# Fitting a minibinder to a phage GIY-YIG domain

How does a small helical protein cover a greasy surface without stranding the polar groups around it? The site on this target, a GIY-YIG domain-containing protein from unclassified Caudoviricetes, mixes aromatic and aliphatic side chains with charges and exposed backbone. A binder has to match the shape of the first kind and offer the second something as good as water.

The target sequence: MQQAFHGETQYNKWSSTIWGRGKRKDVVTNGLYCIVHLGTGKFVMGRSKTVSKDVDQLIARIKGQASPWPKMNRLMEGDPENSNLELLEFPASQAEAKQIEGRIRIALKETKYSYLLLN

The starting design, a 91-residue minibinder: MIKEKIKKLADKINSPQKLFLFLLMNGKYEDNAEEIFKEFLKLLLEKGKLKEEEIKIVYEMVKEVVEKHPEYIEKSPAFDKRISVLKKFSK

Backbone model:
Amino acid sequence: MQQAFHGETQYNKWSSTIWGRGKRKDVVTNGLYCIVHLGTGKFVMGRSKTVSKDVDQLIARIKGQASPWPKMNRLMEGDPENSNLELLEFPASQAEAKQIEGRIRIALKETKYSYLLLN
Amino acid sequence: MIKEKIKKLADKINSPQKLFLFLLMNGKYEDNAEEIFKEFLKLLLEKGKLKEEEIKIVYEMVKEVVEKHPEYIEKSPAFDKRISVLKKFSK
């Protein structure tokens, strides 16, 4: 029997930390992350088998304007001393995370909100 | 149990961008989606996590997505039901 994550499953999968404002609740291994610039709502997303570890490294790189995302680096140039990033971590298998990532990318494509996704 | 998890999630959804991302990520789960989401929005408003005008912003965002991509979004009953709830909160 597929013990599907029922109607409450996606509500249970969210982990959220506003960087500098709170502590991480859970370590996320397999899954998807979103790193959101709070002032603009623009974000990057990605998948990892070690989400919490990777995000810690990526946040440090973003603050140093050395992330793999030129658009995020440019955004941080305007506010390098203000750590207004939000971290969203979503535990999921790599297959599920890839499907979620794809749905977000397609949903934003050719809408007036496509500018929010920086990668 | 679900009420407890809604309360925890409400503490985390404090911007229209997060609510929008939540909706995009959670489009396929259907059971009790309308009633659960209605209570969730009430809680966000009661806790001051979002304002009514921010709910209107999210409604406009998801409406644009559905208009541009009905083939990917429209067949998720949970998503469609949540859009209907957003519309009612947006008057």
């Amino acid at each position: 029997m597929q013990q599907a994550f029922h109607g409450e499953t996606q509500y249970n999968k969210w982990s959220s930390t506003i960087w500098g404002r709170g502590k991480r609740k859970d370590v996320v291994t397999n899954g998807l992350y979103c790193i959101v610039h709070l002032g603009t709502g623009k974000f990057v997303m990605g998948r990892s088998k070690t989400v919490s570890k990777d995000v810690d490294q990526l946040i440090a790189r973003i603050k140093g304007q050395a992330s793999p995302w030129p658009k995020m680096n440019r955004l941080m140039e305007g506010d390098p001393e203000n750590s207004n990033l939000e971290l969203l971590e979503f535990p999921a298998s790599q297959a599920e995370a890839k499907q979620i990532e794809g749905r977000i990318r397609i949903a934003l494509k050719e809408t007036k909100y496509s500018y929010l996704l920086l990668n | 149990m679900i009420k407890e998890k809604i309360k925890k999630l409400a503490d985390k959804i404090n911007s229209p961008q997060k609510l929008f991302l939540f909706l995009l990520m959670n489009g396929k789960y259907e059971d009790n989606a309308e009633e659960i989401f209605k209570e969730f929005l009430k809680l966000l408003l009661e806790k001051g996590k979002l304002k009514e005008e921010e709910i209107k912003i999210v409604y406009e965002m998801v409406k644009e997505v559905v208009e541009k991509h009905p083939e990917y979004i429209e067949k998720s009953p949970a998503f469609d039901k949540r859009i209907s709830v957003l519309k009612k909160f947006s008057k």

All structures and binding effects here are computed, not measured, and may be mistaken. Each mutant is made from the reference, the best design so far, and compared with it. Edits are always in the binder.

## Helix 2 and its surroundings

The first mutant combines K12Q, L21M, Y29R and V65L. In the reference, K12 grazes target W14 and S15, L21 rests on target F43, Y29 on target F5 and Q10, and V65 on target A107. The interface after these edits is plausibly far less stable. The model cannot place the binder with confidence, so there are no new contacts to explain why, and the starting design stays the reference.

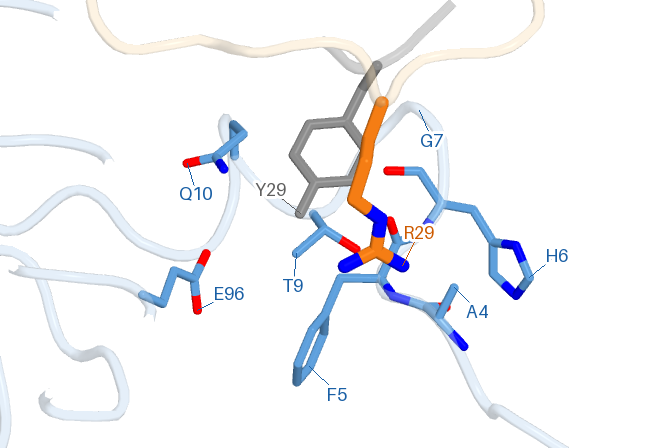
Y29R near target F5 and Q10, overlaid on the reference pose, with the old side chain gray, the new one orange and target residues blue. Throughout, dashed lines are the polar contacts of just the one model drawn; only those that persist from model to model count as bonds in the text.

Next come K5N, L24F and M61F. K5 hydrogen-bonds to target N12, L24 sits against target I104 and A107, and M61 meets target Y113. The predicted affinity class is compromised, and the edits are dropped. N5 only brushes target E8, while F24 keeps target A107 and bonds to target R103 through its backbone but leaves I104. F61 spreads over target A107, L108, T111 and Y113. Binder M25 and H69 each lose a hydrogen bond, so the larger rings may be pushing their neighbors out of place.

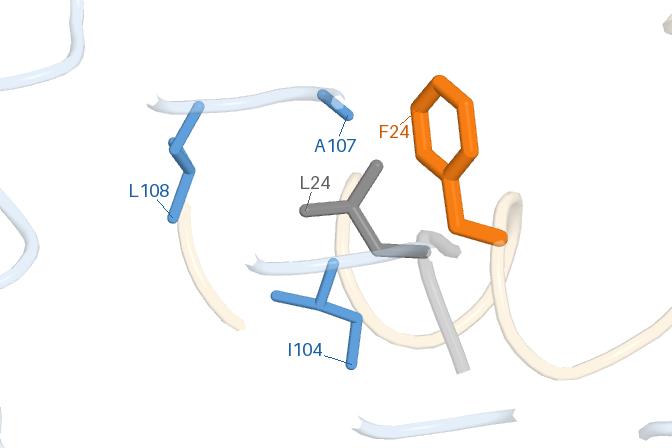
L24F beside target I104, A107 and L108.

Another mutant carries I2L, F20Q, E60R and R82M. I2 touches target E8, F20 leans on target L108, E60 just reaches target Y113, and R82 has no steady partner. The model says this set greatly weakens the interface, and it is discarded. No reliable pose emerges. A polar amide against leucine is one possible cost, though the edits cannot be separated.

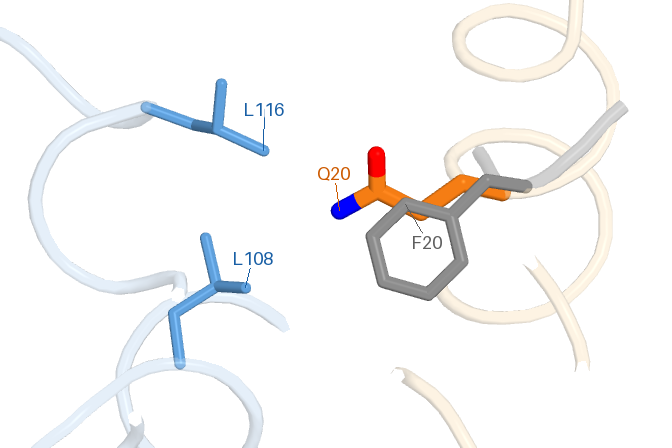
F20Q with target L108 and L116.

F22M, F37L and M61F move the aromatic rings around. F22 lies against target Y11 and W14, F37 skims target Y11, and M61 contacts target Y113. The resulting interface is plausibly much less stable, so the reference stands. There is no dependable pose to inspect, but removing rings from beside the target's aromatics may leave that patch poorly filled.

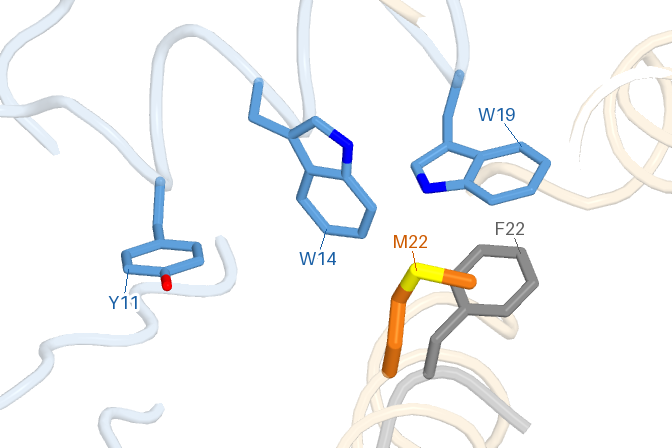
F22M among target Y11, W14 and W19.

F20L arrives with K28R and R82L. F20 covers target L108, K28 is only just in reach of target Q99, and R82 holds nothing consistently. The computed affinity class is severely compromised, again without a trustworthy pose, and nothing is kept. Both mutants that replace F20 fare badly, which hints that its ring matters, but both also change R82.

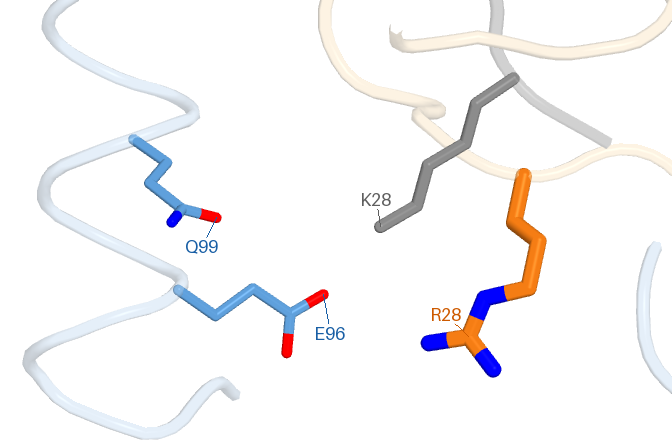
K28R near target E96 and Q99.

The next set is K12Q, N14K, L21K and Y29F. K12 lightly touches target W14 and S15, and N14 target E86, while L21 sits on target F43 and Y29 on target F5 and Q10. The model says these edits weaken the interface drastically, and they are set aside. It finds no convincing placement. Burying the charge of K21 against a phenylalanine is a reasonable suspect.

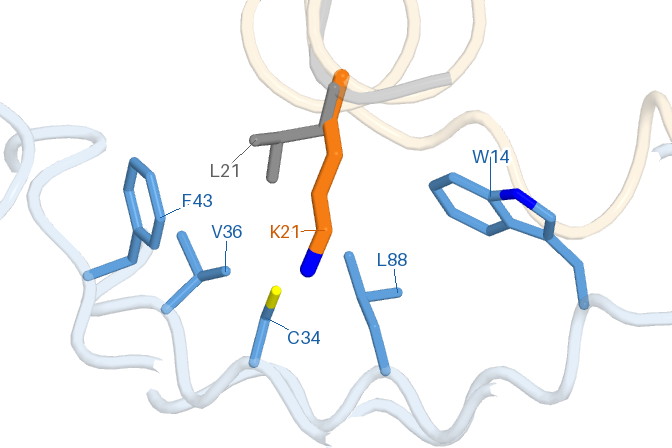
L21K overlaid on the reference pose, with target C34, V36, F43 and L88.

## Helix 1 and the rim of the site

K5A is tried alone, trimming the lysine that touches and hydrogen-bonds to target N12. The interface after K5A is plausibly more stable, and this mutant becomes the reference. A5 nestles against target Y11 and N12. The lysine's bond was probably worth little, since an exposed hydrogen bond competes with water and pinning down a flexible side chain costs entropy.

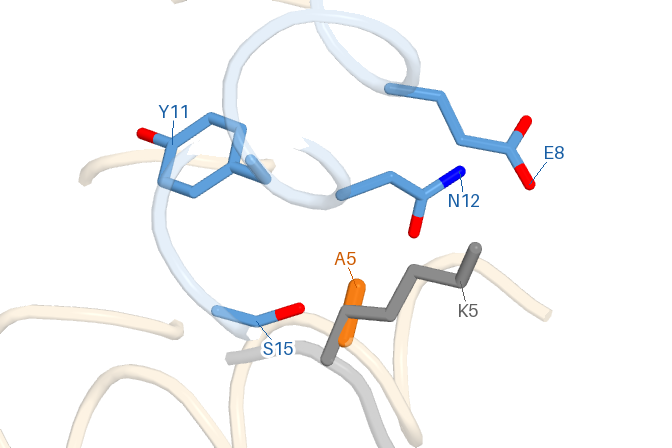
K5A beside target Y11, N12 and S15.

On that background come I2L, A5E, Y29F and Y72E. I2 contacts target E8 and Y11, A5 target Y11 and N12, and Y72 target R103 and A107, while Y29 grazes target Q10. The expected affinity class is badly compromised, so the K5A design remains the reference. With no credible pose, the cause stays unresolved.

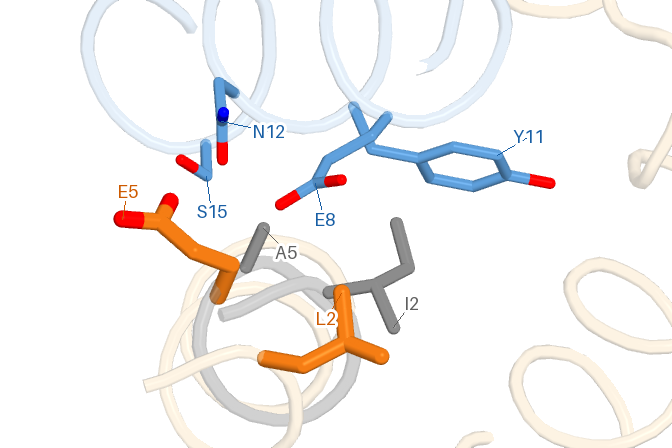
A5E and I2L overlaid on the reference pose, near target E8, Y11 and N12.

L9I, L21E, N26F and E64R span the site. L9 meets target Y11, W14 and S15, L21 target F43, and N26 target Q10 and W14. E64 lies along target T111, K112 and Y113 and hydrogen-bonds to the K112 backbone. The model says the combination weakens the interface sharply, and it is abandoned. No pose is well defined. Another charge at position 21 and a reversed charge at 64 are both plausible liabilities.

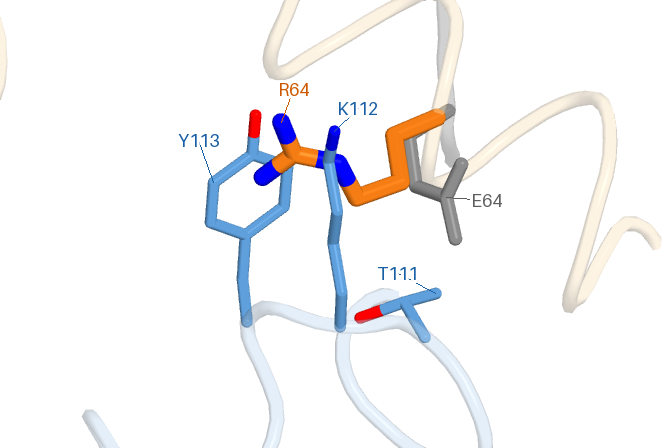
E64R overlaid on the reference pose, beside target T111, K112 and Y113.

## From helix 1 into helix 2

This mutant brings together N14K, Q17T and D31K. Q17 touches target G41, whereas N14 and D31 have no steady target contact. The interface after these edits is plausibly more stable, and all three enter the reference.

The binder shifts position. T17 fits against target V36, G41 and F43 and hydrogen-bonds to the G41 backbone. K14 lies on target L38 and E86, bonding to E86 through its own backbone, while K31 remains unengaged. Binder S15 also bonds to target E86, and binder K18 to the backbone of target L87, although some packing on target Y11 and W14 is lost. Threonine's methyl and hydroxyl seem well matched to a greasy spot with exposed backbone, but the credit belongs to the set.

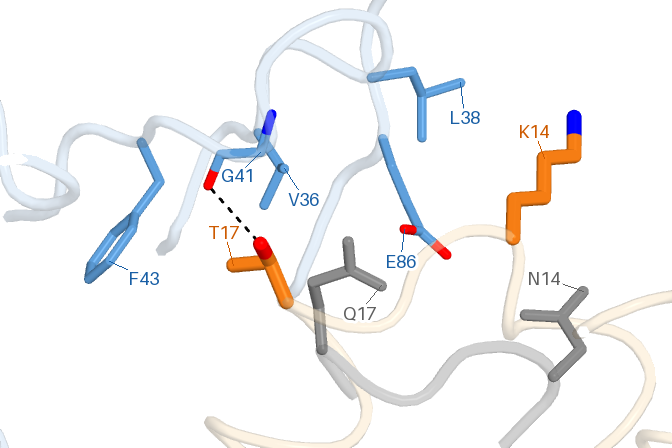
Q17T and N14K with target V36, L38, G41, F43 and E86.

Now A5E, K12S, L21I and R82H are combined. A5 touches target Y11, K12 brushes target E86, L21 rests on target C34, F43 and I104, and R82 lies on target W14. The predicted affinity class is improved, making this the reference.

E5 hydrogen-bonds to target S15, S12 meets target W19, and H82 hydrogen-bonds to target Y11. I21 keeps target C34 and F43 and trades I104 for L88. Any of these could contribute. A5E also appeared in a mutant that scored far worse, so its value may depend on the pose and the accompanying edits.

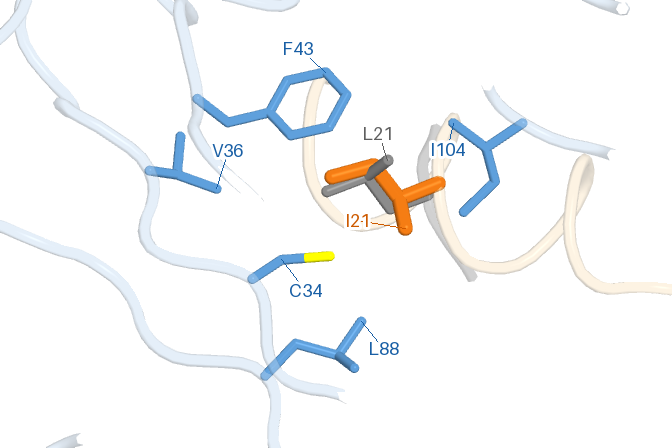
L21I among target C34, V36, F43, L88 and I104.

S12K, G27V and E30I follow. S12 sits on target W19, G27 hardly reaches target Q10, and E30 contacts target T9. The model says they weaken the interface greatly, and the reference is unchanged. K12 still meets target W19, V27 reaches target R103, and I30 only skims target Q10. Binder H82 loses its bond to target Y11. These contacts hardly explain so large a drop, though valine may strain a loop shaped around glycine.

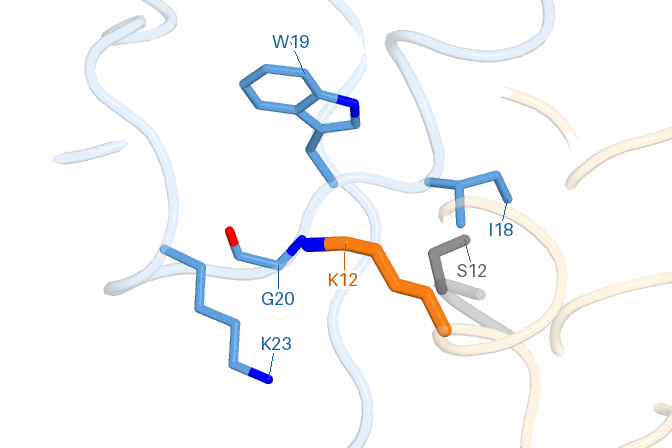
S12K near target I18, W19 and K23.

L9H replaces only the leucine lying against target W14 and W19. The interface after L9H is plausibly less stable, so leucine stays. H9 retains target W19 but not W14, and the pose shifts. Binder E5 loses its bond to target S15, S12 leaves target W19, and I36 leaves target Y11. A flat, polar ring probably fills the space by the tryptophans less well than leucine does.

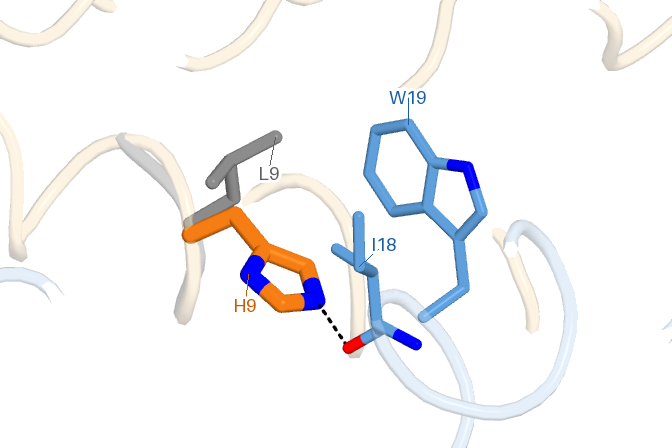
L9H with target I18 and W19, the old binder overlaid on the new pose.

## Helices 4 and 5 and the loop after helix 2

Y72F removes the hydroxyl from a ring that rests on target A107. The computed affinity class is essentially unaltered, and the reference keeps its tyrosine. F72 contacts target R103 and A107, and the backbone of binder L24 gains a bond to R103. The hydroxyl appears dispensable.

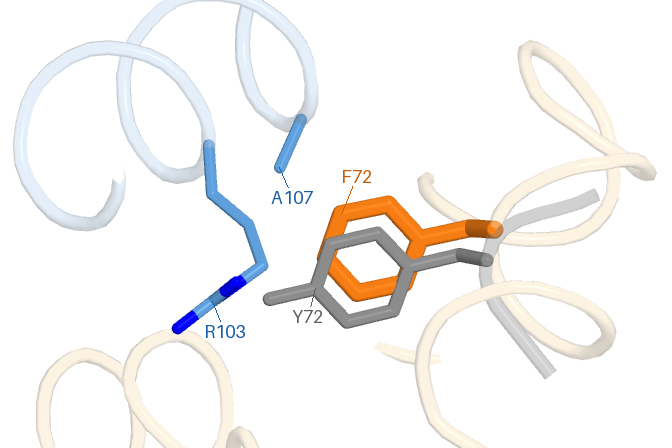
Y72F beside target R103 and A107.

E64F changes the glutamate that runs along target T111, K112 and Y113 and hydrogen-bonds to the K112 backbone. The model says E64F weakens the interface severely, and it is not kept. No pose can be trusted, and here a single edit is responsible. Phenylalanine cannot make that bond or complement the nearby lysine's charge, which likely matters more than any added greasy surface. The poor result of the set containing E64R fits this reading.

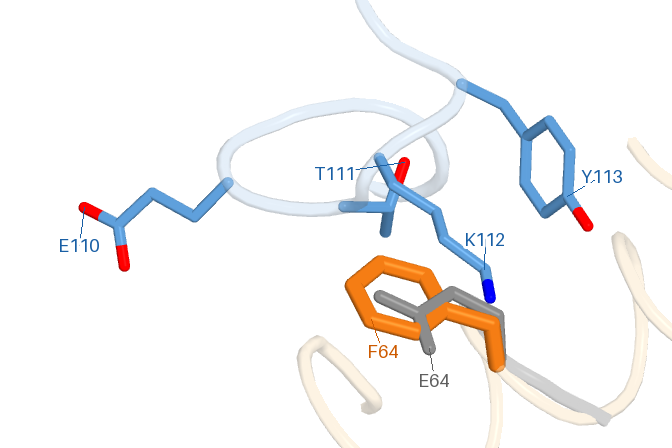
E64F overlaid on the reference pose, beside target T111, K112 and Y113.

Another mutant has N26S, K28L, M61R and Y72E. N26 hydrogen-bonds to target Q10, K28 touches target E8, M61 target Y113, and Y72 target A107. The interface after these edits is plausibly less stable, and the reference holds. S26 loses the bond and merely brushes target W14, L28 moves to target Y11, R61 stays on target Y113, and E72 meets target I106. Binder E5, S12 and L24 lose contacts too. New packing by binder F20 and M25 apparently fails to compensate.

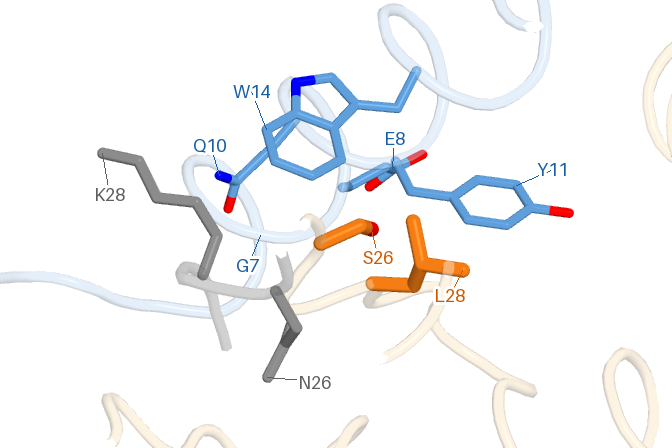
N26S and K28L near target E8, Q10, Y11 and W14.

## What the target wants

The best design is the reference that emerged from A5E, K12S, L21I and R82H: MIKEEIKKLADSIKSPTKLFIFLLMNGKYEKNAEEIFKEFLKLLLEKGKLKEEEIKIVYEMVKEVVEKHPEYIEKSPAFDKHISVLKKFSK

It differs from the start by K5E, K12S, N14K, Q17T, L21I, D31K and R82H. It is predicted to bind far better than the starting design, and its modelled interface is confident.

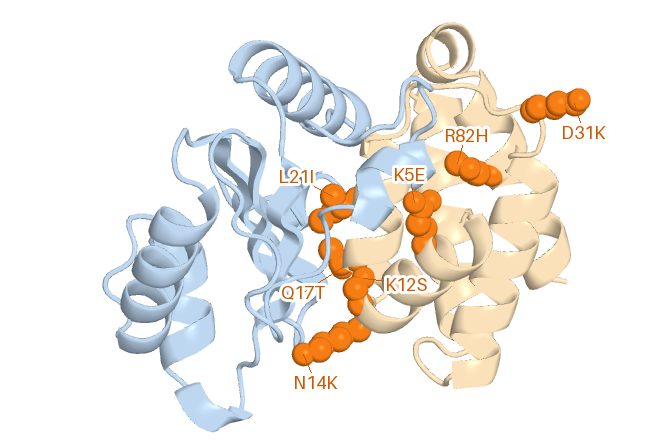
The final complex, with the target pale blue, the binder pale orange and side chains that differ from the start as orange spheres.

The predictions favor a nonpolar center on binder helix 2. I21 sits on target C34, F43 and L88, F22 on target W14, W19 and L88, and F20, L24 and M25 cover the target helix from I100 to L108. Binder L9 extends this surface over the tryptophans, and either tyrosine or phenylalanine serves at 72.

Around that center, the predictions favor well-placed hydrogen bonds. Binder E64 and H69 hold target backbone at one end. Binder K14, S15, T17 and K18 engage target G41, E86 and L87, while binder E5, N26 and H82 bond to target S15, Q10 and Y11, respectively. A small serine suits position 12 in this company.

Single edits argue most directly against phenylalanine at 64 and histidine at 9. Combined edits suggest, less firmly, avoiding charge at 21, loss of the rings at 20 and 22, extra bulk at 24, and valine in place of G27.